# Fitting a nanobody to a strand-rich Streptomyces surface

How do you bind a surface that mixes charged and oily side chains along neighbouring strands? Covering the oily ones can pay, but burying a charge without a partner costs energy. That is the problem posed by this carboxypeptidase-like regulatory domain-containing protein from Streptomyces, and our binder is a nanobody.

The target sequence: MGSGALRKSTEAEPQAAYASAEGAPAPVPATSGPSIDGQVRDAEGTGVDGATLTLISQTGRQLGRTVTRSDGWYSMPTPGSGSYVLTAAADGHQPRAATLEVGEEPLAYDVLLAGTSGPDDEDVSRAR

The starting nanobody: QVQLVESGGGSVQAGGSLRLSCAASGYTSSIYRMAWFRQAPGKGDERVAVIDIKTGSTNYADSVKGRFTISQDNAKNTVYLQMNSLKPEDTALYYCASFPYESLFVTKYNWGQGTQVTVSS

Predicted starting complex, target first:
Amino acid sequence: MGSGALRKSTEAEPQAAYASAEGAPAPVPATSGPSIDGQVRDAEGTGVDGATLTLISQTGRQLGRTVTRSDGWYSMPTPGSGSYVLTAAADGHQPRAATLEVGEEPLAYDVLLAGTSGPDDEDVSRAR
Amino acid sequence: QVQLVESGGGSVQAGGSLRLSCAASGYTSSIYRMAWFRQAPGKGDERVAVIDIKTGSTNYADSVKGRFTISQDNAKNTVYLQMNSLKPEDTALYYCASFPYESLFVTKYNWGQGTQVTVSS
């Protein structure tokens, strides 16, 4: 099977969106790039409520942020093809980061957040 | 490989309804999640609805919540998008996507070809 799916161009009408605001450095219209989509799940496979996902450029600049609801689903827009770091953090869970290579199509990515080891993680200096 | 075929698109007046279908064939036993995306003029890809086939869990973009409903008929390997109270801003190419339950690696969606929905005021 060659290209399995053909999609219409994602070309937007950028001049209308772009012309409306001048402010942030290197602004990228919200409609210009593919998304990263998935679910934040715990070790039991249950969606994690209130997980914060942050998209970060290779130079460390925050590019976007979203927060999951009770089902753990998220959708993170990107400014286009490139390499990004996606971080995820939630109360009671160890934070995670992953480097993602984004092309021209949306990508699926689930984030598994391990629970903290409870007091042991908070007591690491004590348990030496 | 999974093949996805969308149908049910068309033209409708604002306030109307349409029902899109996405029929899956091929190695469908690996499909654990299905989604509807849309590409609208002036916007990028938007995931409007997603369903976990195993659990029935669903999620909707805020722009369509309360108006669109994703559902499944596992006997026919088909997922539907019921679109009510349509607005001109819902005009887009709608396409379905499948992806496996595997969650630890970045995965590309498996796409259909899309079906056009046009909502006139």

Every structure and outcome here is computed, and none has been confirmed by experiment. Residues are numbered sequentially along each chain, without an antibody numbering scheme. Each mutant is built from the working design, the best so far, and compared with it.

## 1. V106I

We begin in the binder's CDR3 loop with V106I, which is predicted to destabilize the complex. Valine and isoleucine both rest against target L100, L107 and Y109, so the contacts don't explain the loss. Perhaps the extra carbon fits poorly. We keep valine.

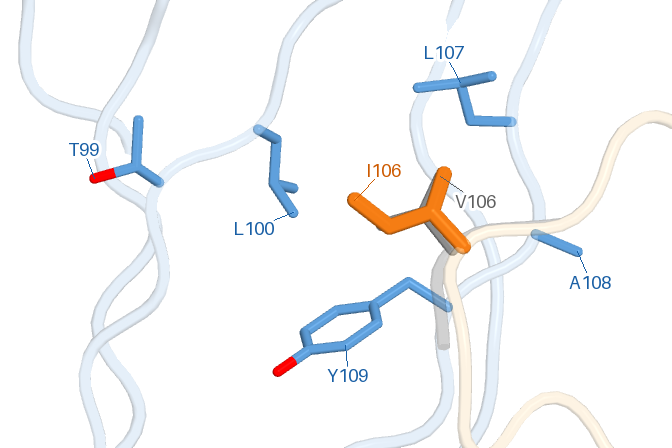
V106I beside target L100, L107 and Y109, with the old side chain gray, the new one orange and target residues blue. Here and below, any dashes link polar atoms that lie close in one sampled model; the description keeps to bonds found in a majority of the models.

## 2. R33L and S103D

With R33L in CDR1 and S103D in CDR3, the modelled interface deteriorates sharply, and no reliable pose emerges. Binder R33 lies against target W73 and forms a salt bridge with D110, despite the nearby positive R41. Leucine cannot make that bridge, while the new aspartate replaces a serine that grazes the target's acidic D110. Either could be responsible, and we drop both.

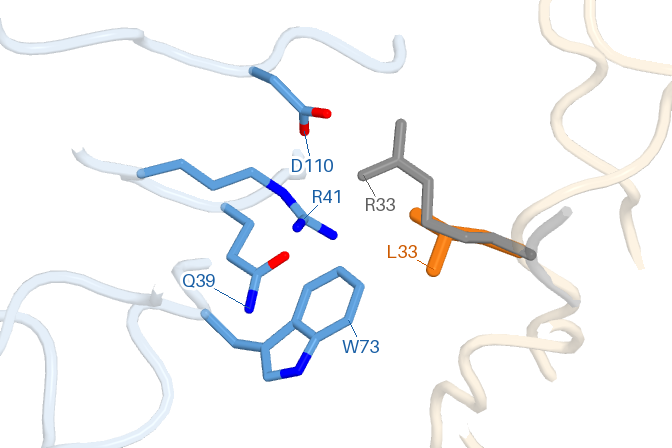
R33L overlaid on the earlier pose, near target Q39, R41, W73 and D110.

## 3. R33L and V106I

Pairing R33L with V106I is expected to hurt badly. The nanobody again has no dependable placement. Since V106I alone costs less and preserves the pose, suspicion falls on the loss of the binder's arginine.

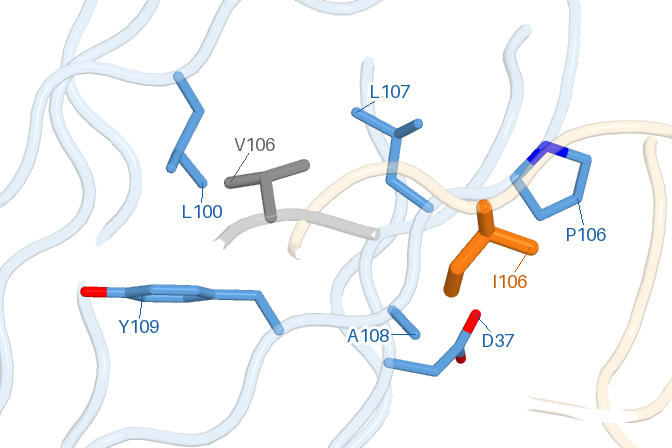
V106I overlaid on the earlier pose, near target L100, L107 and Y109.

## 4. S57A and N59S

In CDR2, S57A with N59S makes the modelled interaction much weaker. Binder S57 hydrogen-bonds to target W73, while N59 bonds to D71 and leans on W73. Alanine has no hydroxyl, and serine has less reach than asparagine. The pose becomes uncertain, and we cannot divide the blame.

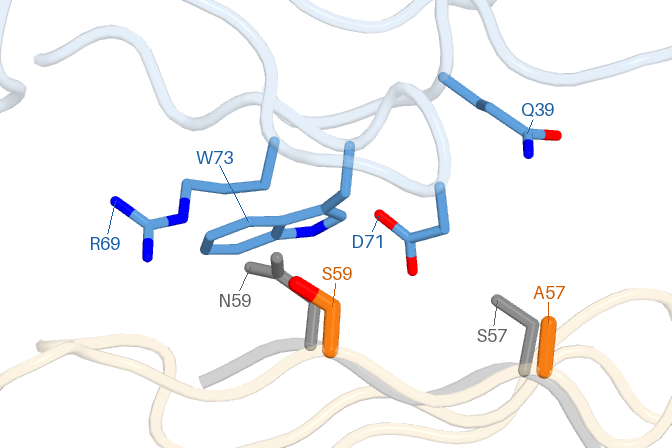
S57A and N59S near target R69, D71 and W73.

## 5. D52R

D52R, also in CDR2, is predicted to destabilize the complex severely, leaving no trustworthy pose. The binder's aspartate only brushes target W73, so why should it matter? Arginine is longer and reverses the charge near target R41, which may bring both crowding and repulsion.

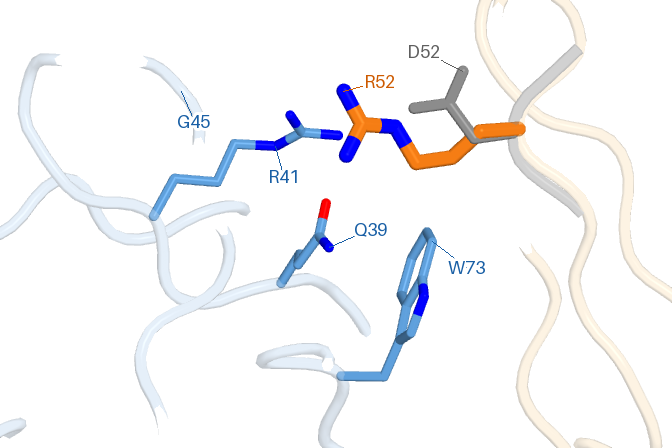
D52R overlaid on the earlier pose, near target Q39, R41 and W73.

## 6. N59L and T107N

The modelled interface deteriorates greatly under N59L and T107N, and the placement is unreliable. Leucine cannot make binder N59's hydrogen bond to target D71. Binder T107, in CDR3, pairs backbone to backbone with target A108; asparagine could too, but it favors extended strands less than threonine does. Neither change is tested alone.

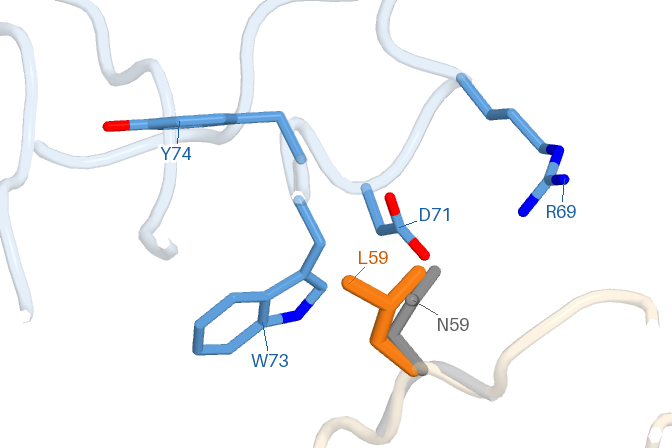
N59L overlaid on the earlier pose, near target D71 and W73.

## 7. F99S

F99S, in CDR3, is predicted to stabilize the complex. Phenylalanine presses on target A108, whereas serine hardly reaches it. Elsewhere, binder D52 settles onto target W73, and S57 gains packing and a hydrogen bond with target D71. Two hydrogen bonds go, from binder G44 to target T31 and from binder N59 to target D71. Removing the ring may let the nanobody seat differently. This becomes the working design.

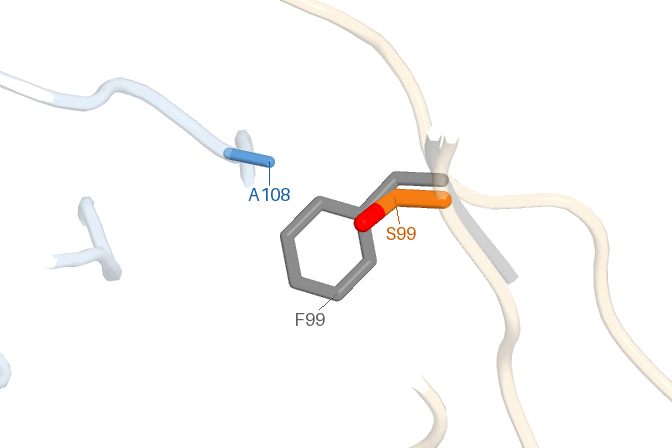
F99S beside target A108.

## 8. S99E and Y101G

Two CDR3 changes, S99E and Y101G, are expected to hurt substantially. Binder S99 merely skims target A108, and Y101 has no lasting contact, yet the mutant has no convincing pose. An unpartnered charge or a floppier loop could be the cause. We stay with F99S.

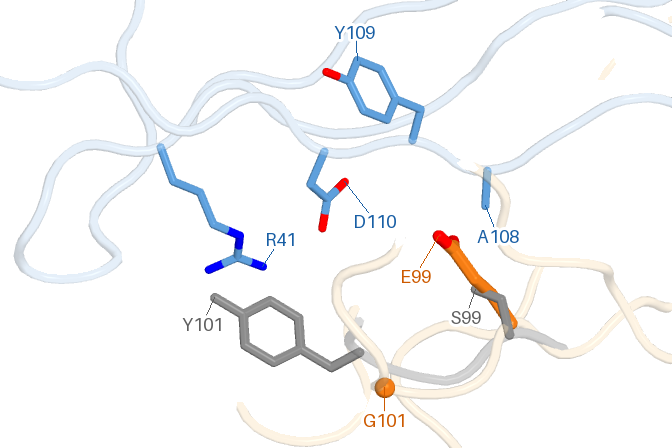
S99E and Y101G overlaid on the earlier pose, near target R41, A108 and D110.

## 9. V106M and Y109R

The modelled interaction gets weaker with V106M and Y109R in CDR3. Methionine picks up target L100 but loses target Y109. The binder's new arginine forms a salt bridge with target D37 and a hydrogen bond to the backbone of target P106, but gives up the tyrosine's packing on L107. The new polar bonds may not repay the lost packing, and neither change stays.

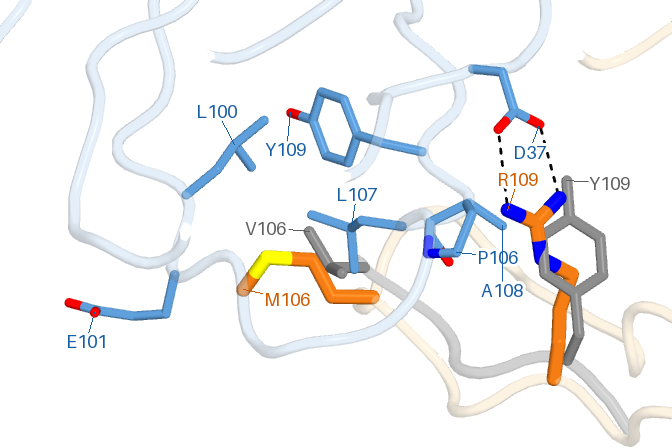
V106M and Y109R near target D37, L100, P106, L107 and Y109.

## 10. V106T

V106T leaves the modelled interface essentially unchanged. Threonine keeps the contacts with target L107 and Y109 and also touches L100. It has nearly valine's shape, so size may matter more here than oiliness. The working design retains valine.

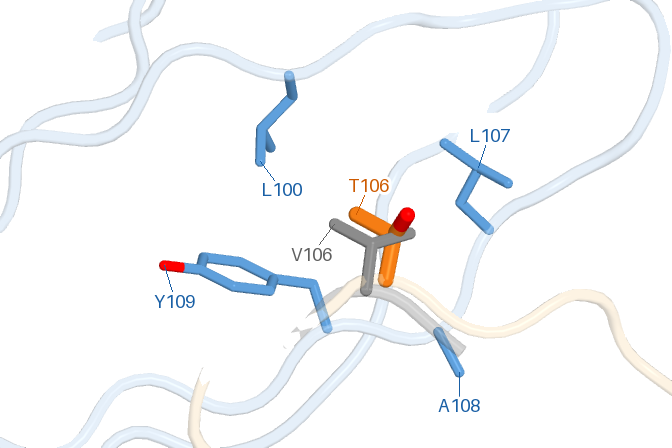
V106T beside target L100, L107 and Y109.

## 11. V50I

V50I, in CDR2, is expected neither to help nor to hurt. Both side chains branch close to the backbone and both lie against target W73, apparently with room for the extra carbon. We do not adopt it.

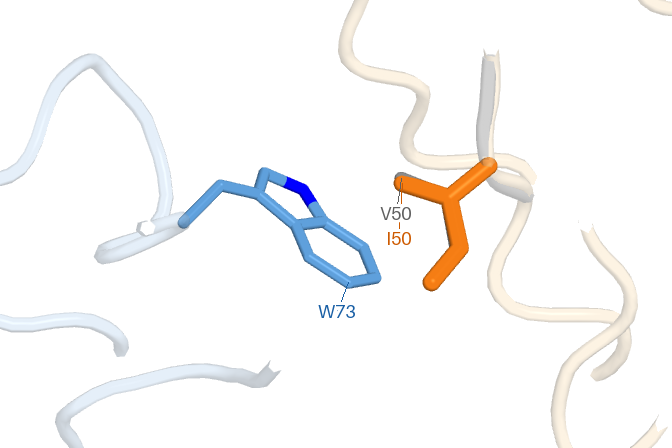
V50I beside target W73, with the old binder overlaid on the new pose.

## 12. Y101R

With Y101R, the modelled interface improves. The binder's tyrosine has no consistent partner, and the arginine comes close to target R41, a like charge, which hardly explains a gain. The benefit may be indirect, since binder R33 acquires a hydrogen bond to target Q39. Y101R joins F99S in the working design.

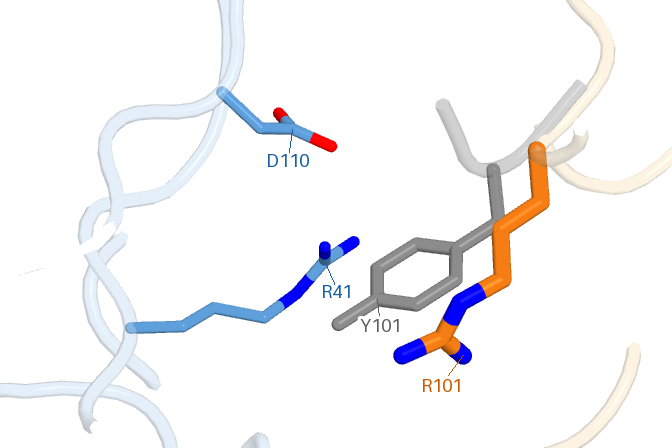
Y101R near target R41 and D110.

## 13. R33D

R33D is predicted to destabilize the complex drastically, with no credible pose remaining. You might expect aspartate to suit target R41. But it is probably too short to replace arginine's contacts with target Q39 and W73, and it would repel the former salt-bridge partner, D110. Arginine stays.

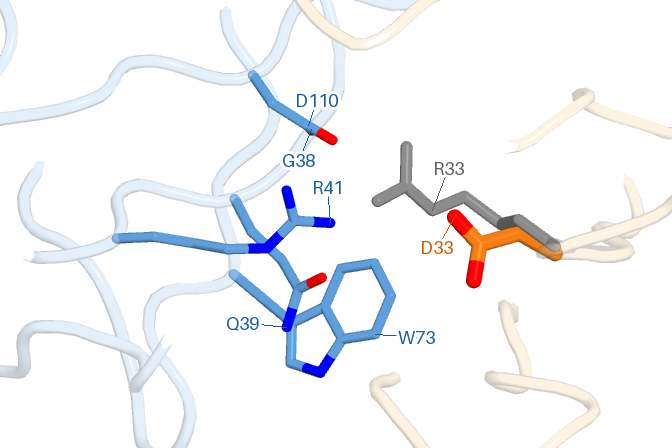
R33D overlaid on the earlier pose, near target Q39, R41, W73 and D110.

## 14. V50M

V50M makes the modelled interaction far weaker. Methionine still meets target W73, but the nanobody shifts. Binder R33 loses its bond to target Q39, R47 its bond to the target Y74 backbone, and S57 its packing on target D71. A new salt bridge from binder E102 to target R41 does not compensate. Since isoleucine is tolerated, methionine's longer reach may be the trouble.

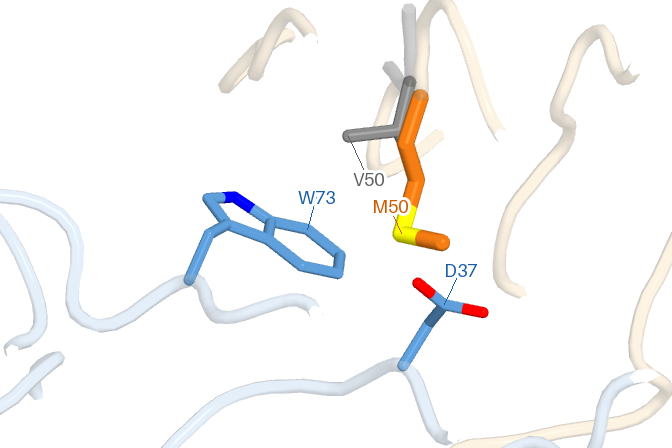
V50M near target D37 and W73.

## 15. S29G and V106T

S29G, in CDR1, together with V106T is expected to help. Binder position 29 has no stable target contact before or after, and threonine again adds target L100 to L107 and Y109. Binder S103 now rests on target A108 and makes backbone hydrogen bonds with D110. V106T alone was neutral, but that was before Y101R, so neither change can take sole credit. Both enter the working design.

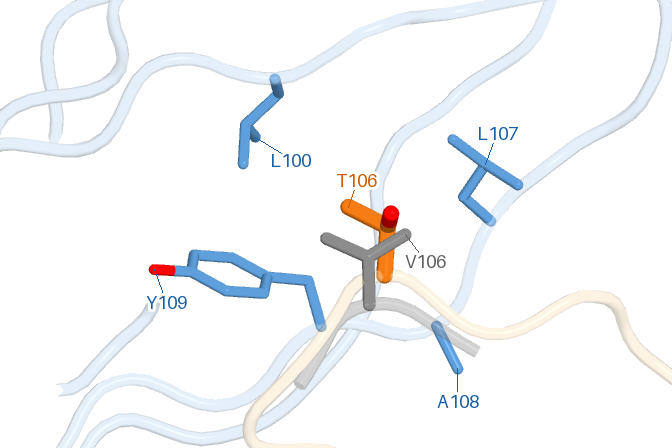
V106T beside target L100, L107, A108 and Y109.

## 16. S57A

Under S57A alone, the modelled interface deteriorates steeply. The binder's serine hydrogen-bonds to both target D71 and W73, while alanine scarcely touches either. Only a hydroxyl has gone, so those bonds are the likely reason. We keep serine.

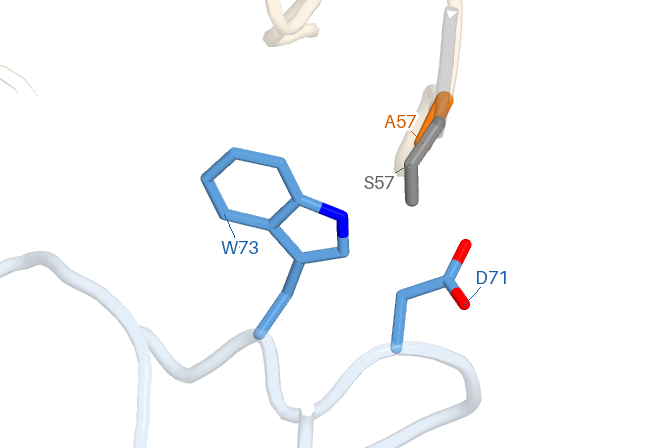
S57A beside target D71 and W73.

## 17. D52Y

D52Y is expected to hurt heavily, and the pose can no longer be trusted. In the working design, binder D52 forms a salt bridge with target R41 and sits against W73. Tyrosine, like arginine earlier, removes the negative charge and adds bulk, suggesting that a small acid fits best.

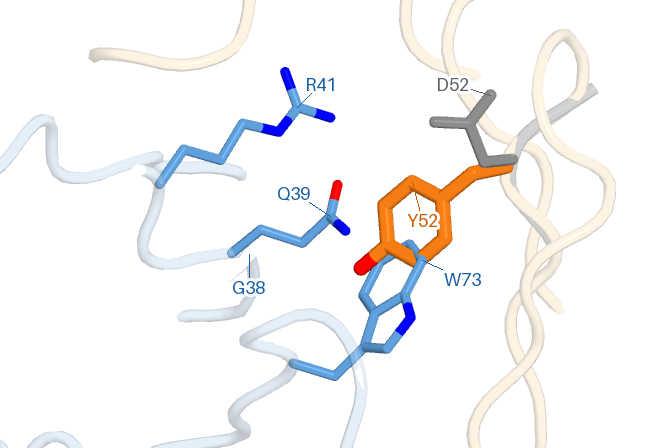
D52Y overlaid on the earlier pose, near target Q39, R41 and W73.

## 18. R33F

With R33F, the modelled interaction gets much weaker and lacks a reliable pose. Phenylalanine might stack on target W73, but it offers nothing polar to Q39 or D110. As with leucine and aspartate, losing arginine's long, positive side chain is the plausible cause.

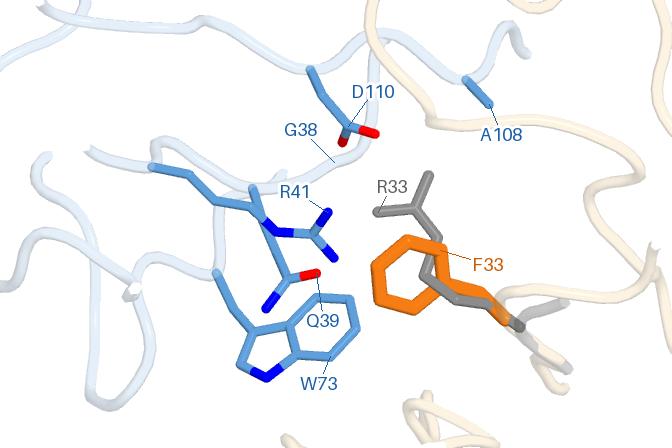
R33F overlaid on the earlier pose, near target Q39, R41, W73 and D110.

## What this target wants

The best design comes from mutant 15 and carries S29G, F99S, Y101R and V106T. Its modelled interface is confident and far better than the starting one.

Its sequence: QVQLVESGGGSVQAGGSLRLSCAASGYTGSIYRMAWFRQAPGKGDERVAVIDIKTGSTNYADSVKGRFTISQDNAKNTVYLQMNSLKPEDTALYYCASSPRESLFTTKYNWGQGTQVTVSS

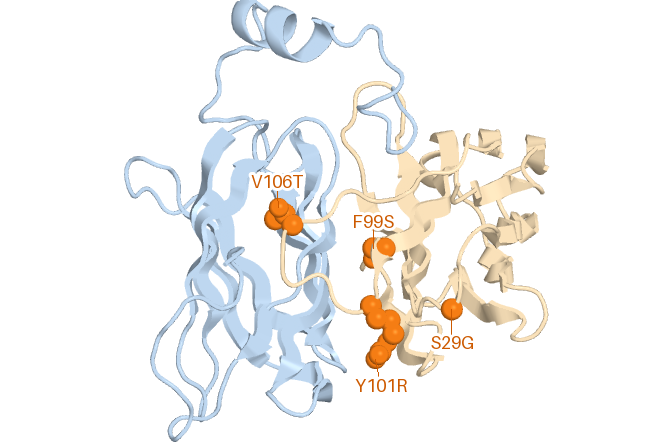
The whole final complex, with the target pale blue, the binder pale orange and side chains that differ from the start as orange spheres.

Around target W73, the predictions favor a closely matched set of binder side chains. They favor arginine at 33 to reach target Q39 and D110, aspartate at 52 to pair with target R41, and a serine hydroxyl at 57 for target D71 and W73. Valine or isoleucine suits binder position 50.

Along the target stretch from P106 to D110, they favor backbone pairing through binder S103 and T107, with compact valine or threonine at binder 106. Binder Y109 and framework W111 add aromatic packing, though neither is tested alone. Serine is preferred to phenylalanine at binder 99, and arginine to tyrosine at 101, possibly for indirect reasons.

The predictions disfavor replacing binder R33, D52 or S57, putting methionine at 50, or enlarging 106. They also counsel against trusting a new salt bridge on its own, because the modelled complex can gain one and still get weaker.